Q: The target is bacterial ribosomal RNA small subunit methyltransferase G.

Target sequence: MKELIKKEAAKLNIVLDDEQSVRFEKYYELLKEWNEKINLTAITEKNDVAVKHFADSLGLVLLNDNSIVKKIIAGESIKIIDVGTGAGFPAIPLKIAFPKLKVTMLDSLGKRVNFLNEVISELGLQDITALHGRAEDFAGPKAMRESFDLAVSRAVANMSTLSEYCIPYVKKGGYFIAYKSGEFAKGEEKEQSLKAIKVLGGELEEVKEYTLPETDYFRCFAVVKKDKPTPGKYPRKAGTPAKEPIA

Starting minibinder: MELSEEEIKKMLEKATKFILNYVKSELSAKEVEVESIKVLDAEQESEDSYYFVVELYIRANGKRYLVRFDALTDADGDEPYYMNIEIIKLADE

All structures and outcomes here are predicted, and none is measured. What do the binder edits R68→E and E86→D do?

A: Predicted binding is much weaker. On strand 3, glutamate loses arginine's hydrogen bond to target N39's backbone, bonding to target A42 instead. On strand 4, aspartate keeps E86's hydrogen bonds to target T41 and A42. Two acids beside one loop may repel each other, but neither edit is isolated.

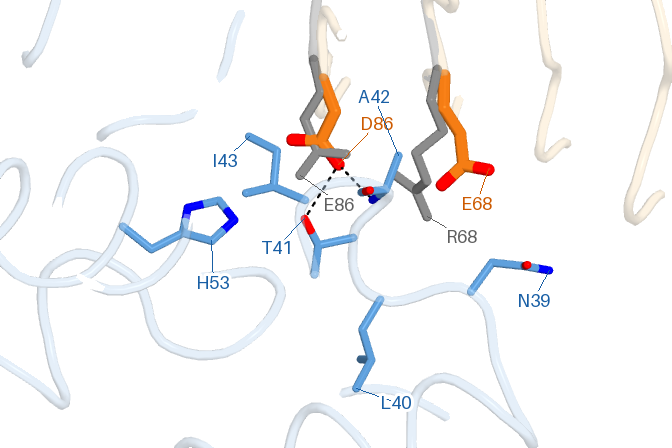
R68→E and E86→D beside target N39 to I43, with old side chains gray, new ones orange and target residues blue. Dashes in these pictures mark polar contacts in a single prediction; a bond that most other predictions lack is treated as absent in the text.

Q: What about E45→P, R68→K and N84→A?

A: This mutant comes out far behind in the prediction. It has no reliable placement, so its contacts are unknown. Proline cannot reproduce E45's side-chain hydrogen bond to target H132 and may distort strand 1, though the other edits could contribute.

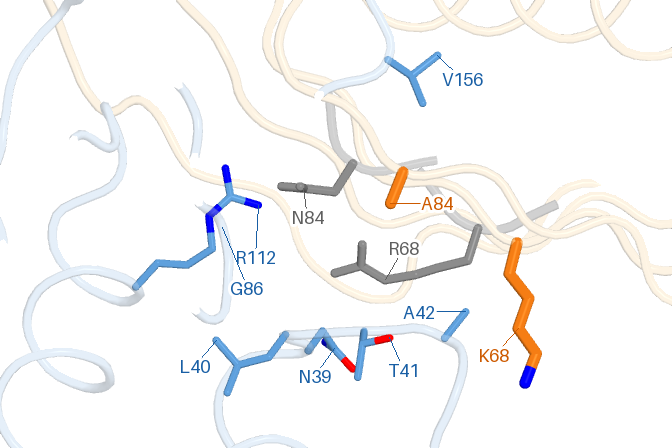
R68→K and N84→A with target N39 to A42, G86 and R112.

Q: And E43→R with R68→Y?

A: The pair is expected to reduce affinity. Tyrosine preserves R68's contacts, but on strand 1, E43's salt bridge to target K111 gives way to neighboring positive charges, a plausible cause.

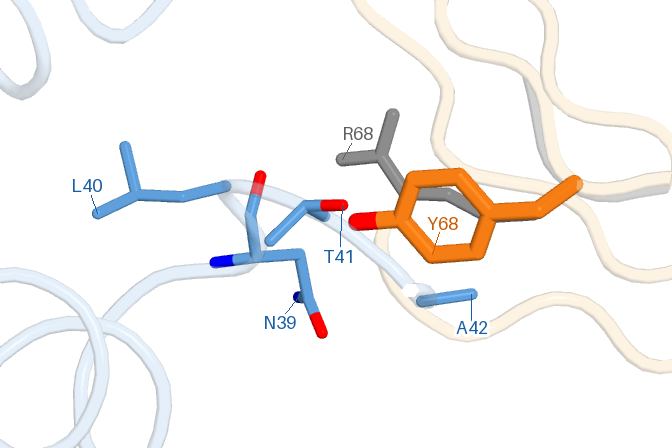
R68→Y beside target N39 to A42.

Q: How do E26→A and L40→Y fare?

A: Predicted binding is far weaker. Alanine removes helix 1's hydrogen bond to target S181, while position 40 on strand 1 only grazes target N39 with either side chain. That suggests the lost bond matters, without clearing the tyrosine.

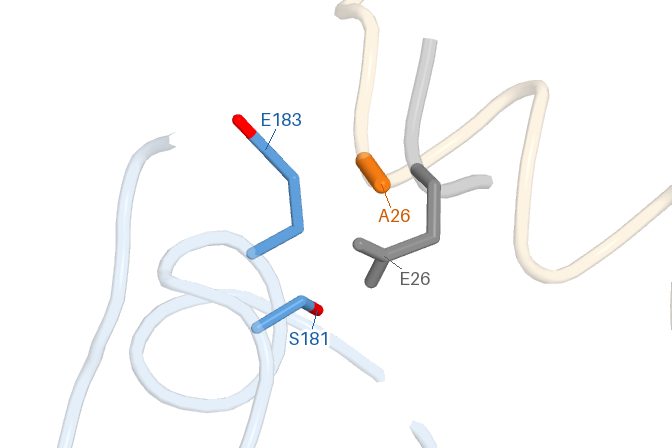
E26→A near target S181 and E183.

Q: What happens with D74→Y, G77→A and M83→A?

A: Predicted binding is stronger, and this mutant becomes the parent sequence. Where D74 on strand 3 has no lasting contact, tyrosine hydrogen-bonds to target R134 and rests against target G239, A242 and K243. The binder's loop residue A77 also reaches K243, as do new salt bridges from binder D48 and D76. Position 83 retains its backbone bond to target V156. The broader interface probably helps, though no single edit can be credited.

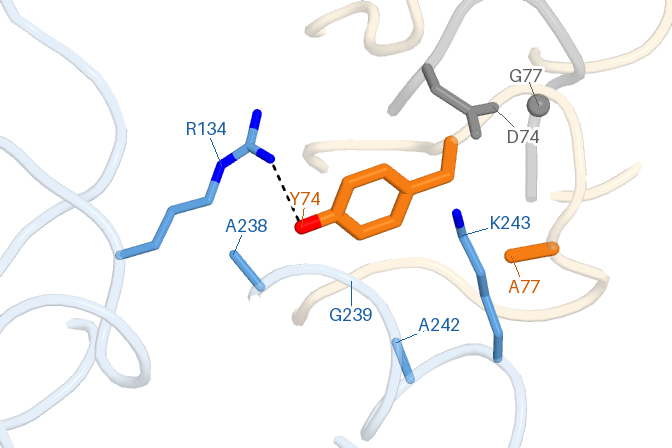
D74→Y and G77→A with target R134, G239, A242 and K243.

Q: What follows from R68→F and E86→F?

A: They are expected to reduce affinity sharply. Both rings lie against the target's N39 to I43 loop, but neither replaces the hydrogen bonds to that loop or target H53. This patch seems to need a polar partner.

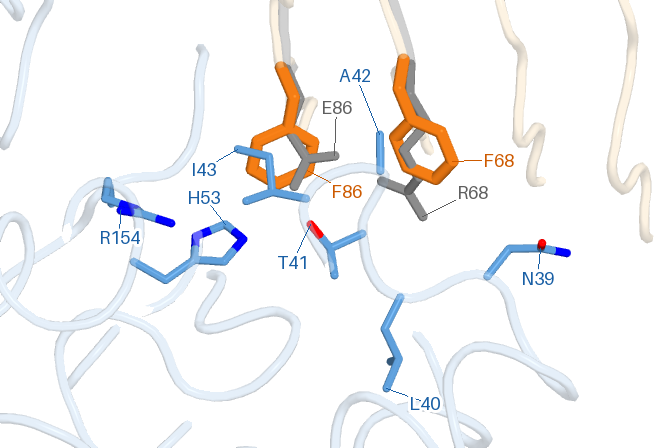
R68→F and E86→F beside target N39 to I43 and H53.

Q: And Y81→G alone?

A: It comes out ahead in the prediction and joins the parent sequence. This strand 4 position gives up side-chain contacts with target S108, R134 and E136 but keeps its backbone bond to target Y165. Binder Y74 also loses its bond to R134. Lost contacts don't explain a gain; perhaps glycine relieves crowding or backbone strain.

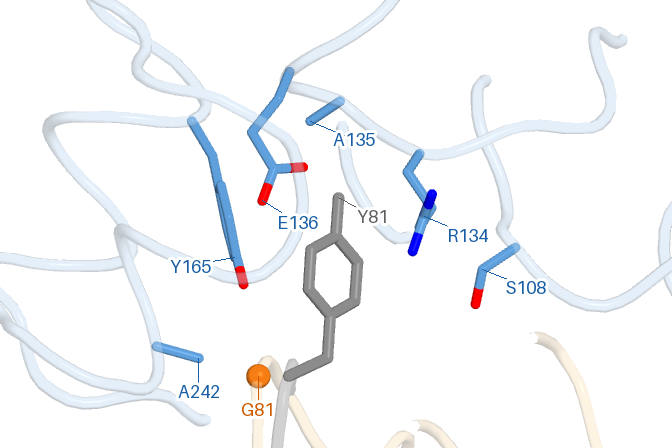
Y81→G among target S108, R134, E136 and Y165.

Q: How about Y22→K, D48→W and Y74→W?

A: Predicted binding is much weaker. Lysine on helix 1 still touches target V156 and adds a salt bridge to target E189. However, loop position 48 loses its bridge to target K243, and W74 shifts from target A242 and K243 toward R134 and A238. Loosening that patch may be responsible.

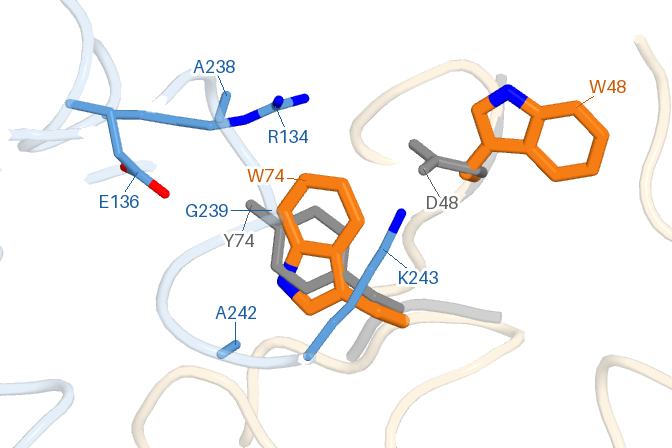
D48→W and Y74→W near target R134, A238, A242 and K243.

Q: What do Y22→F and E86→W give?

A: The mutant falls far behind in the prediction. Phenylalanine maintains contact with target V156. Tryptophan still bonds to target T41 but loses the bonds to target H53 and A42, while binder R68 loses its bonds to the same loop. The bulky ring may disrupt this polar network.

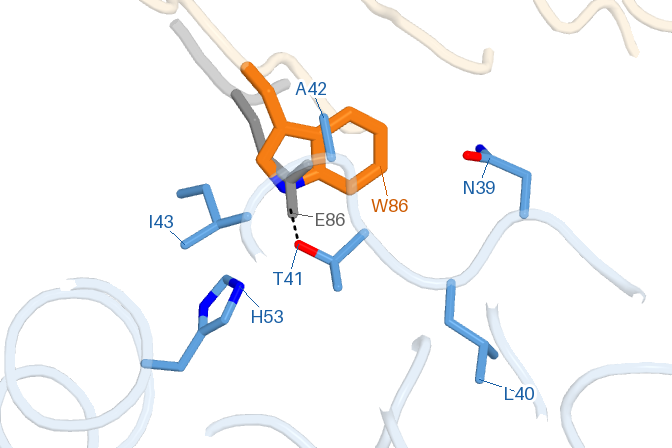
E86→W beside target N39 to I43 and H53.

Q: What about R68→Q by itself?

A: Predicted binding is essentially unchanged, and the parent sequence keeps arginine. Glutamine touches only target A42, giving up the bonds to the backbone of target N39 and L40. Those bonds therefore appear dispensable.

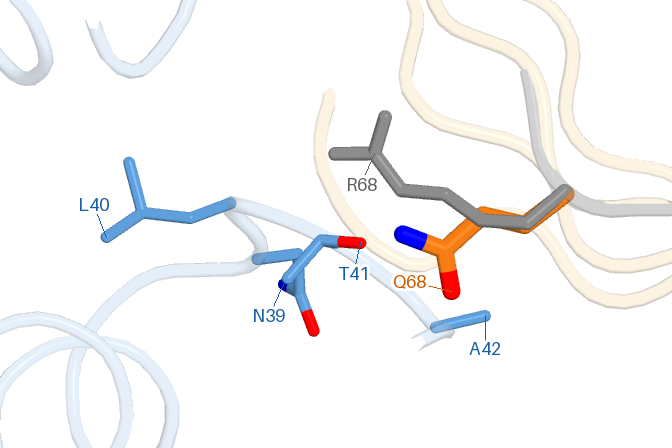
R68→Q beside target N39 to A42.

Q: And V53→N, R68→N and I85→H?

A: Together they are expected to reduce affinity. N53 on strand 2 gains a bond to target N39's backbone, and N68 behaves like the tolerated glutamine. Histidine on strand 4 largely loses isoleucine's hydrophobic contact with target V156, and binder E26 loses its bond to target S181. Either loss could matter.

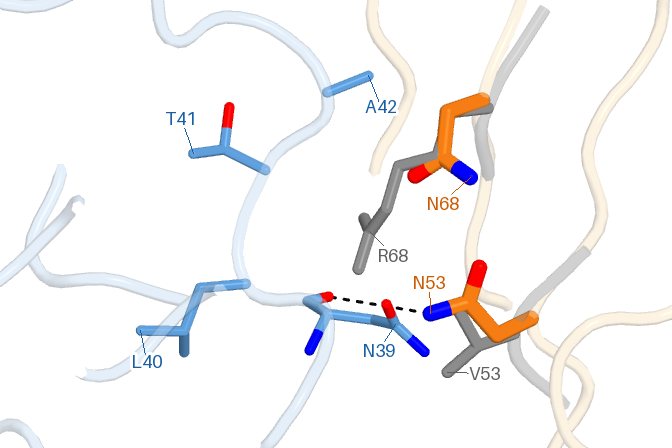
V53→N and R68→N beside target N39 to A42.

Q: How does A77→W fare?

A: Predicted binding is weaker. Tryptophan adds a bond to target A242's backbone, but binder F18, D76 and Y82 lose close contact with target V156, K243 and Y165, respectively. A large residue in this loop may shift the binder's seating.

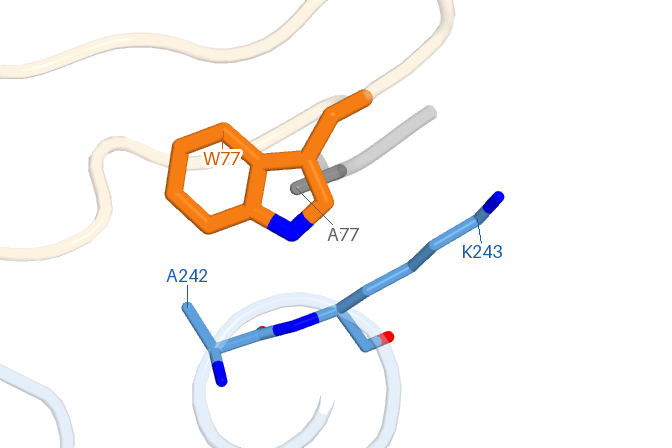
A77→W with target A242 and K243.

Q: What happens with R68→Y and G81→V?

A: This pair comes out behind in the prediction. Tyrosine retains the bonds to target N39 and L40. Valine touches target Y165 but loses the backbone bond that both glycine and tyrosine make at position 81. That is a plausible cause, although R68→Y is never tested alone.

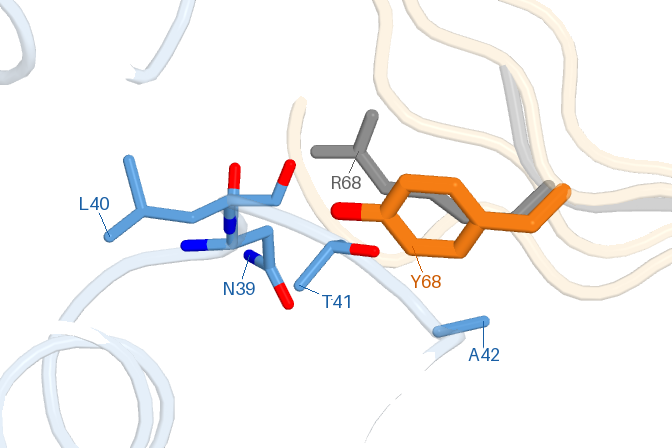
R68→Y with target N39, L40, T41 and A42.

Q: How about Y51→M and A77→G?

A: The prediction is about level, so the parent sequence stays. Methionine on strand 2 keeps contact with target L109 but loses target R112, and glycine mostly lets go of target K243. Neither lost contact seems essential.

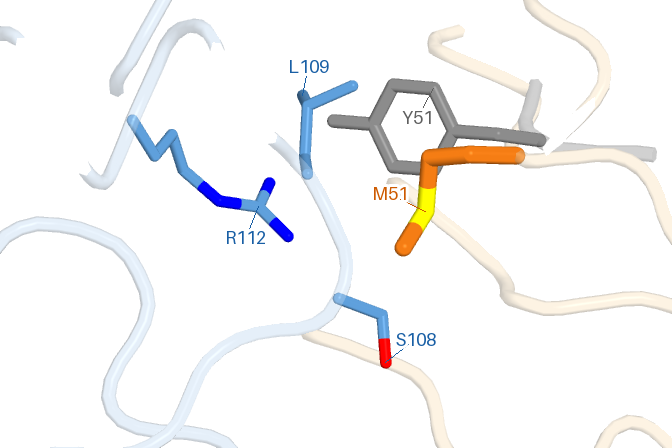
Y51→M near target S108, L109 and R112.

Q: What does D70→S do?

A: It is expected to leave affinity about the same and is not kept. On strand 3, a salt bridge to target R112 becomes a hydrogen bond. Binder N84 also gains a bond to that arginine, perhaps compensating.

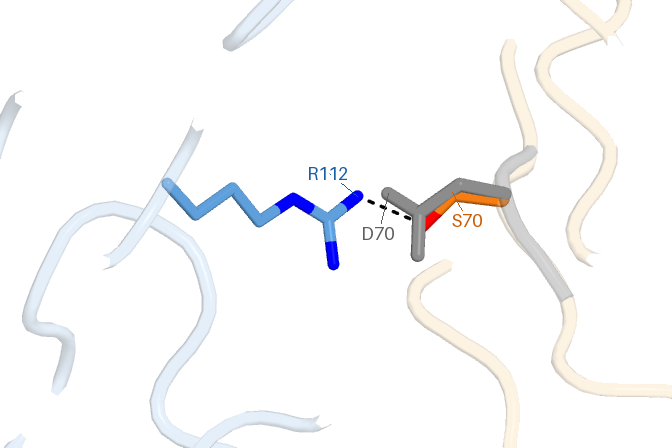
D70→S beside target R112.

Q: And Y51→D with D70→S?

A: Predicted binding is stronger, and both edits enter the parent sequence. D51 forms a salt bridge with target R112, hydrogen-bonds to target S108 and still touches target L109, while S70 only brushes R112. Binder E43 and L72 also settle against this region. Since D70→S alone is neutral, the gain likely comes from Y51→D, though it may depend on removing the acid at 70.

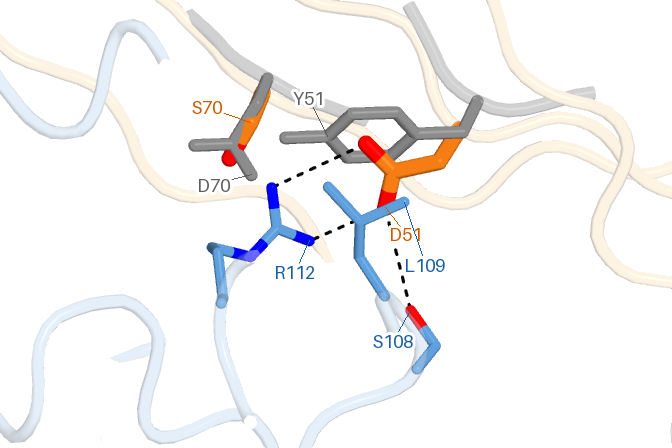
Y51→D and D70→S with target S108, L109 and R112.

Q: Which design is best overall?

A: The one carrying Y51→D, D70→S, D74→Y, G77→A, Y81→G and M83→A, whose predicted binding is much stronger than the starting design's.

Its sequence: MELSEEEIKKMLEKATKFILNYVKSELSAKEVEVESIKVLDAEQESEDSYDFVVELYIRANGKRYLVRFSALTYADADEPGYANIEIIKLADE

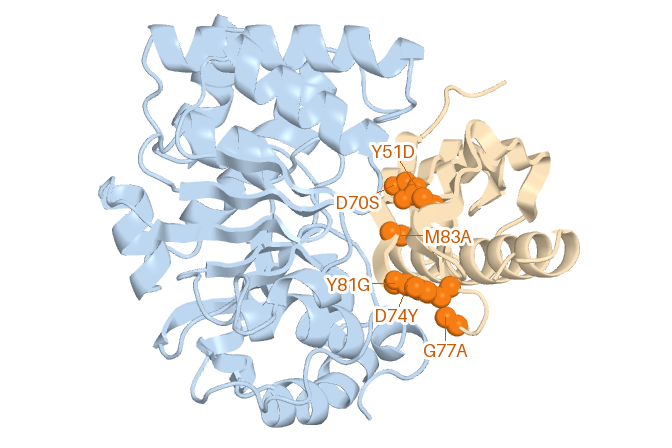
The final complex, with the target pale blue, the binder pale orange and changed side chains as orange spheres.

Q: What does this target want from a binder?

A: The predictions favor acids at binder positions 41 and 43 facing target K111, and at 51 facing target R112. They also favor keeping E86 against target T41 and H53, and E26 against target S181. Hydrophobic F18, Y22 and I85 surround target V156, whose backbone pairs with binder position 83. Tyrosine at 74 and a small residue at 77 suit the target's G239 to K243 stretch, and glycine suits 81.

They disfavor tryptophan at 77 and, on evidence from combined edits, aromatics at 86, a positive charge at 43 and proline in strand 1. Extra contacts alone do not ensure stronger predicted binding.